Designing a minibinder against an ArsR/SmtB family transcription factor

The target was a metalloregulator ArsR/SmtB family transcription factor from Eubacteriales.

Target sequence: MDITMQLKAISDPTRYKIIGLLLERHYCVRILSKKLNISESAVSQHMSVLKEAGIVYGKKLGYHMHYIVKTDTLQRIRDEMSKMLQSAEQSSKEIKNCSCEYSCDR

Starting minibinder sequence: MPSRDKIAKVREILRLARLIADLRTGDFDILERMYELIEEALGDDPESLDELNRGMAAIDDALAEDISPEEIERHARRFERAGRRLIARLEREA

Here is the predicted structure of the unmutated complex.
């Protein structure tokens, strides 16, 4: 799965909140609609985008469809963010590793 | 499914419901296990399946809405009572 499709899917403020809520526990569309104060139709549309990007999957439990965040997808996103952070930290270390010829012992 | 296997699964469902009631909370994996056991034990008994799934919906909604711990316990205890009635019926039919 292309990581940019996954990042595009989670970049929306509402979908980002949906992911955060689903990481706390499973919710059905009705409960998400109530927590986000948007229509069930809007939640369903956002959920379809998250499903298409492979961020979540649906599971029927009792009378409700519960949506679950795919752990391996989250791990891949985390790994990509960690790579970006490591690159940024390496650039900062290059600046701090300056051996100044005018160093302080005068 | 033989009646003794159904009864054993319903007893495990009740053990998990009692845990939720005693703790006044429950993780999703407890709920997921309860849902799985209900389907396994009662998939061939629509009336009993519906009764337990209604009780599960009440517990699930109470936990999701983070209502009072007392209400979570009340729903879990009600579910326990329904499950005990089911066990008694299954034992008579065995």

All structures, and all judgments of whether a replacement strengthened, weakened or preserved binding, were computed rather than measured.

1. The replacement D61T was made in helix 3 of the starting binder, where Asp61 only grazed the target's His64. Predicted affinity fell, and the starting sequence remained the best design so far. The new complex could not be modelled reliably, so its contacts offered no explanation. One possibility is that threonine, which branches next to the backbone, sat poorly in the helix.

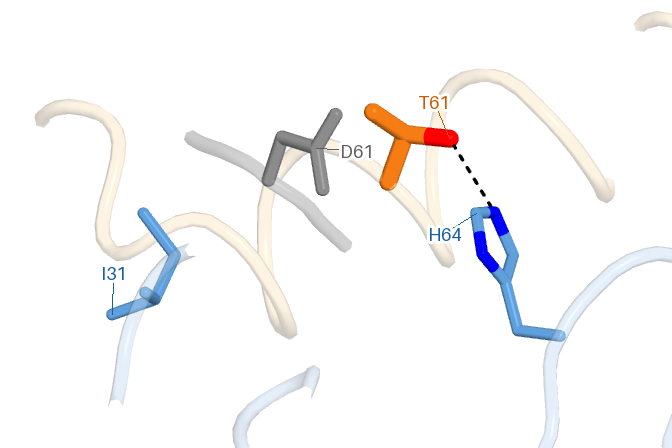
D61T is shown beside target Ile31 and His64, with the old side chain in gray, the new one in orange and the target's residues in blue. Here and below, any dashes link polar atoms that lie close in one sampled model; some don't hold up in repeat predictions, and the text doesn't count them.

2. E65L replaced a helix 3 glutamate that lay against target Ile31 and formed a salt bridge with target Lys34. The replacement was predicted to stabilize the complex and was carried forward. Leu65 rested against both of those residues. Lysine has a long hydrocarbon stem beneath its charged tip, and together with the isoleucine it probably offered a surface where nonpolar packing was worth more than an ion pair.

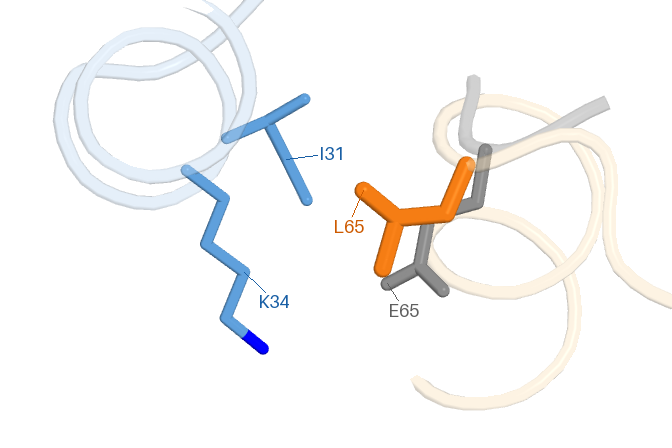
E65L is shown with target Ile31 and Lys34.

3. In helix 2, E36Q neutralized a glutamate that formed a salt bridge with target Lys59. Computed binding stayed about the same, and the replacement was not kept. Gln36 made no lasting contact with the target. The bridge apparently contributed little, as is common for ion pairs exposed to water.

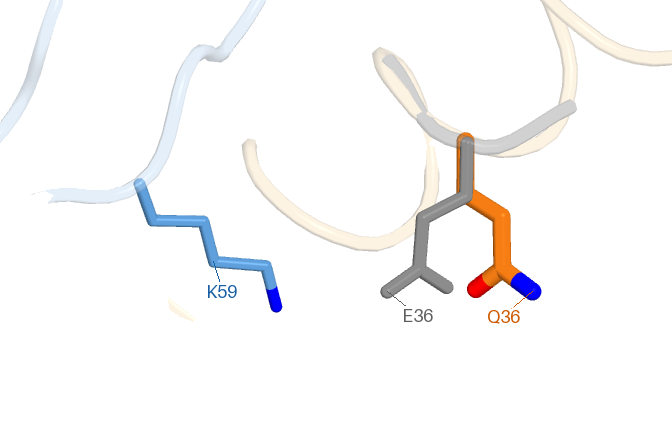
E36Q is shown with target Lys59.

4. D61S changed the binder's Asp61, which in the best design so far formed a salt bridge with target Arg30. The predicted effect was roughly neutral, so aspartate stayed. Ser61 had no persistent partner. Elsewhere, binder Phe28 and Leu31 gained contacts with target Ile68 and His26, respectively, while binder Asp60 lost its hydrogen bond to target His66 and binder Ala64 left target Ile31. These shifts may have balanced out, or the bridge may have been worth little.

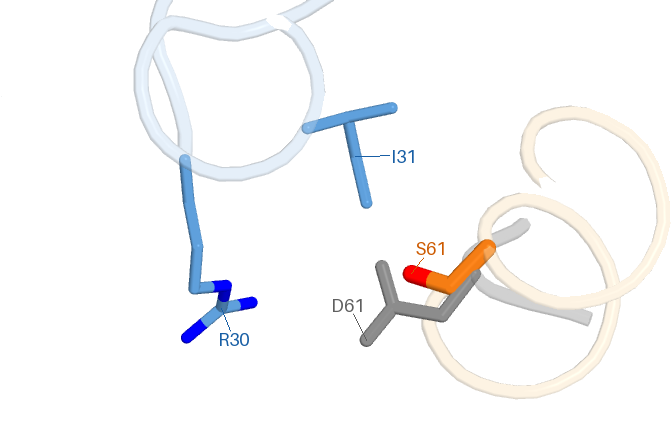
D61S is shown with target Arg30 and Ile31.

5. N53Y put an aromatic ring in place of a helix 3 asparagine that leaned on Tyr63, in a loop of the target. Predicted affinity rose sharply, and this became the best design so far. Tyr53 covered target Gly62 as well as Tyr63. Because glycine leaves its backbone accessible, a large side chain could plausibly bury more of this loop. Other shifts may also have mattered: the backbone of binder Gly26 gained a hydrogen bond to target His26, and binder Phe28 reached target Lys59 and Ile68. The contacts of binder Asp60 with target His66 and binder Ala64 with target Ile31 were lost.

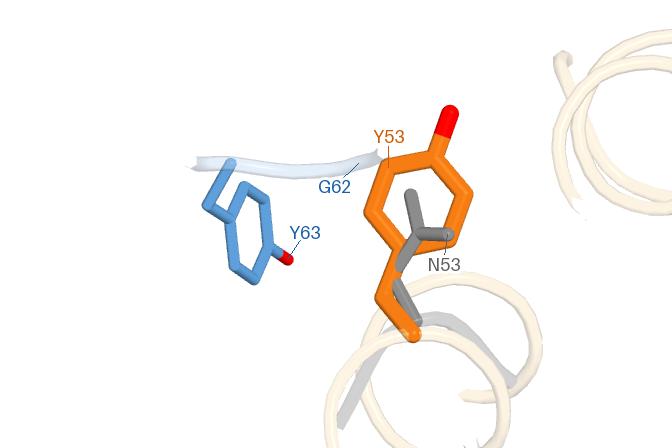
N53Y is shown with target Gly62 and Tyr63.

6. F28L altered a helix 2 phenylalanine nestled among the target's His26, Lys59, Leu61 and Ile68. The design was a better predicted binder, and the replacement was retained. Leu28 touched the same residues, while binder Glu32 lost its contact with target Leu61. The contacts alone did not explain the gain, though the smaller, more flexible leucine may have fitted this largely nonpolar patch with less strain.

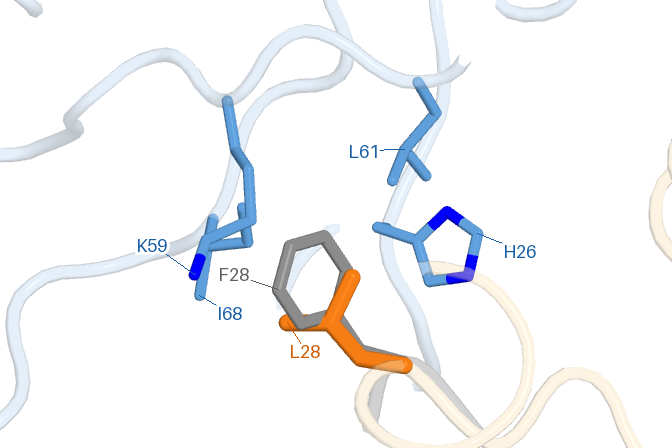
F28L is shown with target His26, Lys59, Leu61 and Ile68.

7. L63V shortened a helix 3 leucine that had only a glancing contact with target Arg25. Computed binding went down steeply, and leucine was kept. Val63 also just brushed Arg25, but contacts changed farther away. Binder Leu28 left target Lys59 and Leu61 and met Arg25, and target His26 formed a hydrogen bond with binder Glu32 in place of binder Gly26. This suggested that Leu63 helped to position the binder's helices, a job for which the short, branched valine was less suited.

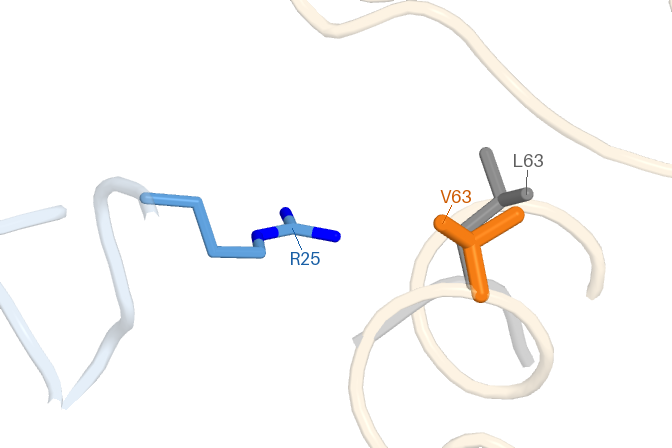
L63V is shown with target Arg25.

8. Y53D exchanged the binder tyrosine lying over target Gly62 and Tyr63 for an aspartate. The predicted effect was strongly negative, and the design was set aside. Asp53 still touched Tyr63 but no longer reached Gly62. A short, charged side chain probably covered less of the loop and paid more to shed its surrounding water.

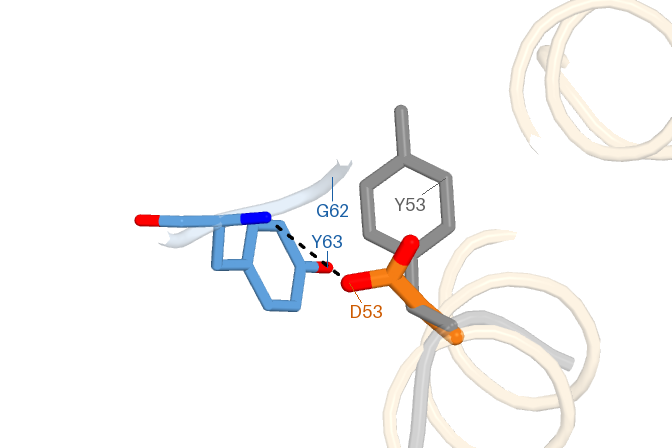
Y53D is shown with target Gly62 and Tyr63.

9. M34V replaced a helix 2 methionine that had no consistent contact with the target. Predicted affinity rose, and Val34 joined Leu28, Tyr53 and Leu65 in the best design so far. The valine made no consistent contact either, so the interface did not account for the result. An effect on the binder's own packing was one possible cause.

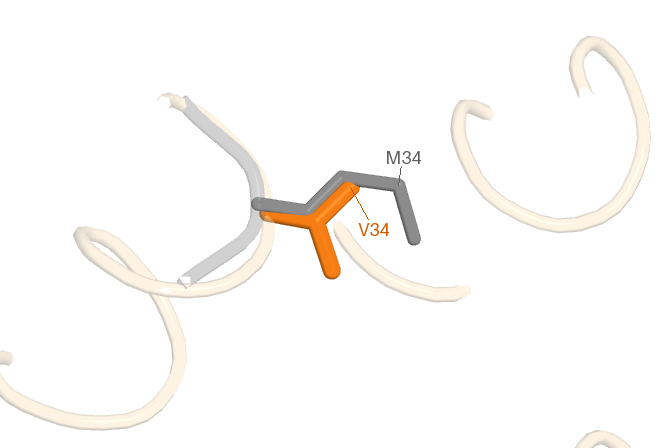
M34V is shown with no target residue close enough to be drawn.

10. L63V was next made in the binder carrying Val34, where Leu63 had no regular partner on the target. It was predicted to destabilize the complex severely and was discarded. Val63 grazed target Arg25, and binder Leu28 again traded target Lys59 and Leu61 for Arg25. Binder Glu32 settled against target His26 and hydrogen-bonded to it, while binder Gly26 lost its bond to that histidine. A similar rearrangement in both backgrounds supported the idea that Leu63 shaped the interface indirectly.

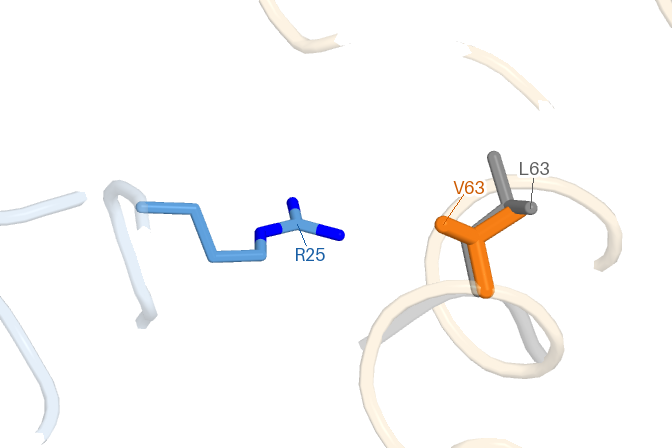
L63V is shown in the Val34 binder with target Arg25.

11. L31D introduced a charge into helix 2, where Leu31 lightly touched target His26 and Leu61. The design was a poorer predicted binder and was not taken forward. Asp31 lay against His26 and formed a hydrogen bond with it. However, binder Gly26 lost its own bond to His26, binder Leu28 lost contact with target Leu61, and binder Asp60 lost its salt bridge with target Arg25. The new hydrogen bond apparently did not repay the disruption around it.

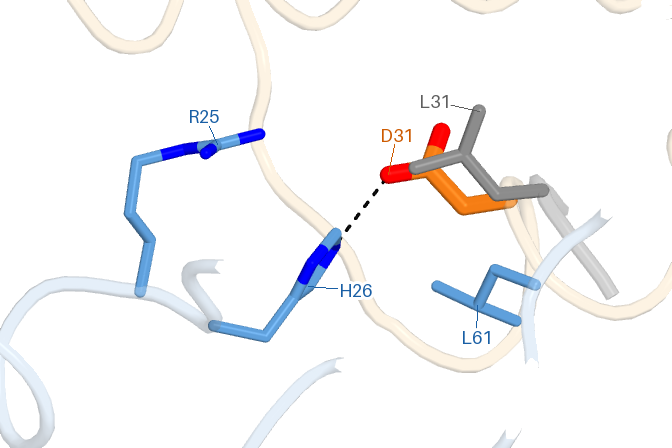
L31D is shown with target Arg25, His26 and Leu61.

12. Y53I placed an aliphatic side chain where the binder's tyrosine covered target Gly62 and Tyr63. Predicted affinity was essentially unchanged, and Tyr53 remained in the best design so far. Ile53 contacted both target residues. Since asparagine and aspartate had reached only Tyr63, this position seemed to reward enough nonpolar bulk to span the pair, with no particular need for a ring or a hydroxyl group.

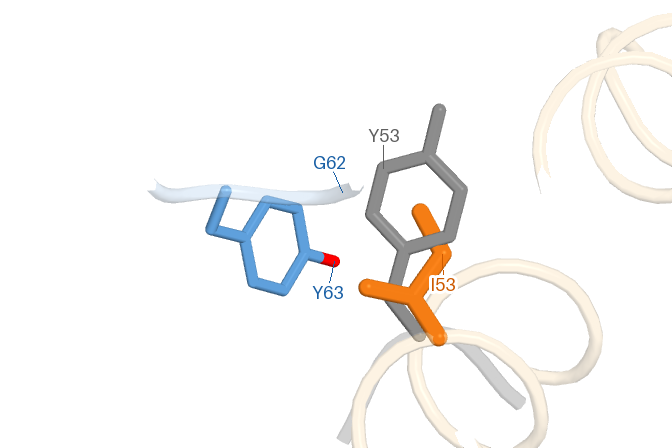
Y53I is shown with target Gly62 and Tyr63.

13. G26S added a side chain to a binder loop residue whose backbone formed a hydrogen bond with target His26. Computed binding held about level, and glycine stayed. Ser26 preserved the bond and rested against target Arg25, while binder Leu31 gained contact with target Leu61. A bond made through the backbone could evidently tolerate a small side chain, and the added contacts seemed to bring little net benefit.

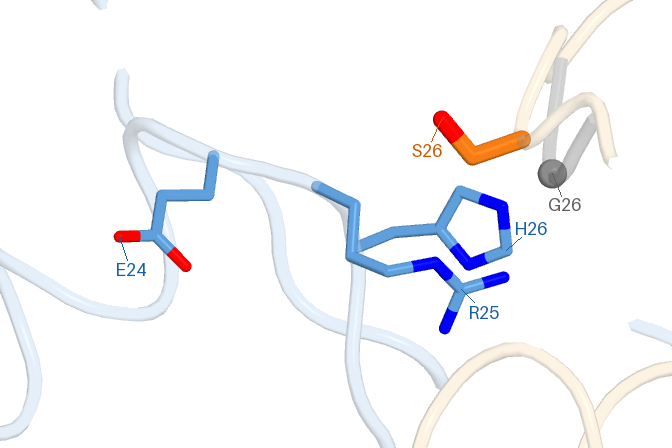
G26S is shown with target Glu24, Arg25 and His26.

14. E32Q removed the charge from a helix 2 glutamate that lay along Lys59, on a target strand, and formed a salt bridge with it. The replacement was predicted to leave the complex about as stable as before and was not adopted. Gln32 still lay along the lysine and now formed a hydrogen bond with it. A polar side chain of similar length thus appeared to be sufficient.

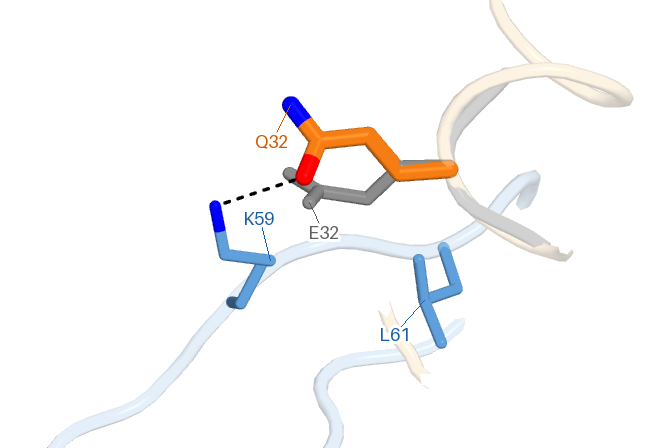
E32Q is shown with target Lys59 and Leu61.

15. In helix 3, D50V replaced an aspartate that both touched target Tyr63 and formed a hydrogen bond with it. The predicted effect was negative, so Asp50 was retained. Val50 hardly reached the tyrosine, although binder Leu31 gained contact with target Leu61. Valine's side chain cannot form a hydrogen bond, which likely explained much of the loss. The same target tyrosine therefore seemed to favor a polar partner at binder position 50 and a largely nonpolar one at 53.

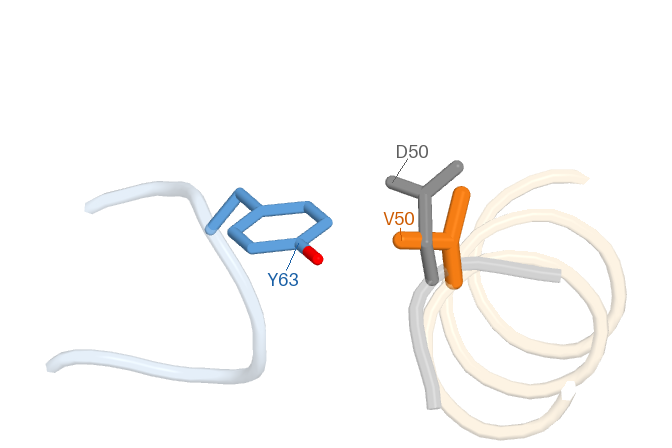
D50V is shown with target Tyr63.

16. L65K put a lysine where the binder's leucine rested on target Ile31 and Lys34. Predicted affinity fell a long way, and the design was dropped. Lys65 kept the contact with Ile31 but brought its positive charge close to target Arg30 and Lys34, making repulsion the likely cause. Binder Asp61 also lost contact with target Ile31, while binder Leu31 gained contact with target Leu61.

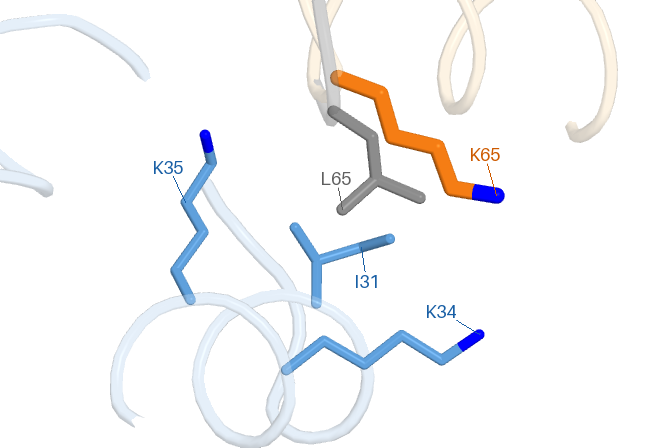
L65K is shown with target Ile31, Lys34 and Lys35.

17. D60E lengthened, by a single methylene group, the helix 3 aspartate that formed a salt bridge with target Arg25. The result was a much poorer predicted binder, and aspartate stayed. Glu60 kept the bridge and also pressed against target His66, so no lost contact explained the decline. The longer side chain may have been crowded or strained while holding the same ion pair.

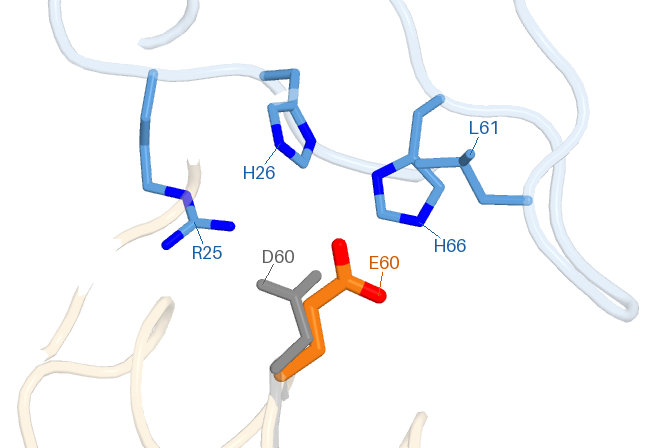
D60E is shown with target Arg25, His26, Leu61 and His66.

18. A64W enlarged a helix 3 alanine that sat against target Tyr27 and made a backbone hydrogen bond to target Lys35. The replacement was predicted to destabilize the complex greatly and was not kept. Trp64 preserved both interactions and reached target Arg25, but binder Leu28 parted from target Leu61, and binder Asp61 from target Ile31. The bulky ring probably prevented the two proteins from seating as closely elsewhere.

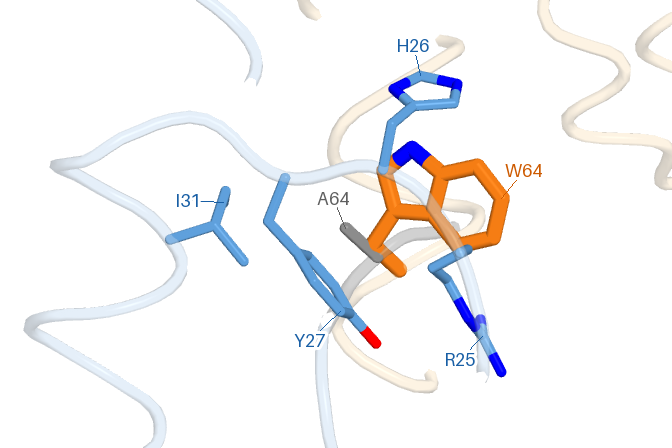
A64W is shown with target Arg25, His26, Tyr27 and Ile31.

19. L65E returned the starting glutamate to the position where binder Leu65 contacted target Ile31 and Lys34. Computed binding went down, and leucine remained. Glu65 formed salt bridges with target Arg30 and Lys34 and still touched Ile31, while binder Leu31 and Ala64 gained contacts with target Leu61 and Ile31, respectively. Glutamate avoided the repulsion inferred for lysine, but the cost of stripping water from its charge probably left it behind leucine.

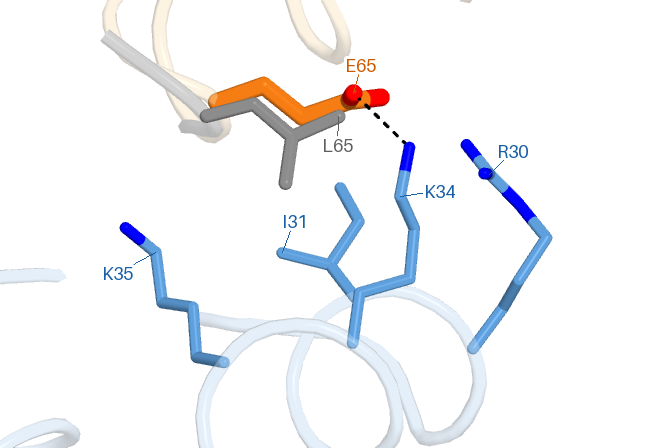
L65E is shown with target Arg30, Ile31, Lys34 and Lys35.

The best design overall was design 9, which carried F28L, M34V, N53Y and E65L. It was a far better predicted binder than the starting sequence, and its interface was modelled with confidence.

Final sequence: MPSRDKIAKVREILRLARLIADLRTGDLDILERVYELIEEALGDDPESLDELYRGMAAIDDALALDISPEEIERHARRFERAGRRLIARLEREA

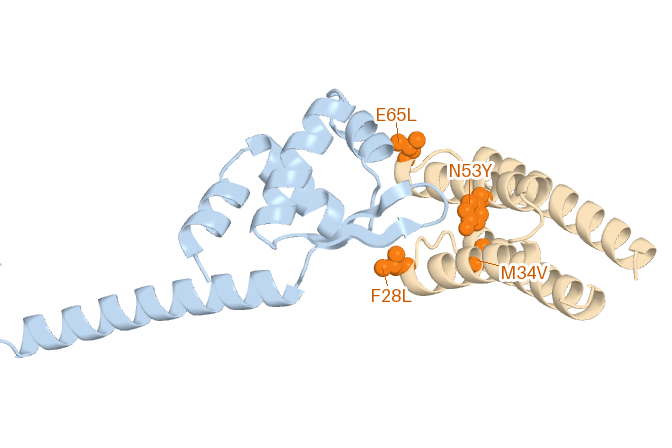
The whole final complex is shown with the target in pale blue, the binder in pale orange and the side chains that differ from the start as orange spheres.

Taken together, the predictions favored largely nonpolar side chains at three binder positions. Position 53, where the largest gain appeared, did best with tyrosine or isoleucine spanning target Gly62 and Tyr63. Position 65 favored leucine against target Ile31 and Lys34, even over a glutamate that formed salt bridges. Position 28 favored leucine over phenylalanine among target His26, Lys59, Leu61 and Ile68.

Around these, the predictions favored binder Asp50 for its hydrogen bond to target Tyr63, the short binder Asp60 opposite target Arg25, and the small binder Ala64 beside target Tyr27. Binder Tyr35 also lay on target Leu61 and Gly62, but was never varied. The binder accepted glutamate or glutamine at 32 and 36, glycine or serine at 26, and aspartate or serine at 61. Its Val34 and Leu63 were preferred despite making little or no contact with the target.

The binder changes that the predictions argued against were a charge at 65, especially a positive one, aspartate at 31 or 53, valine at 50, extra length at 60, a bulky ring at 64, and the β-branched threonine at 61 or valine at 63.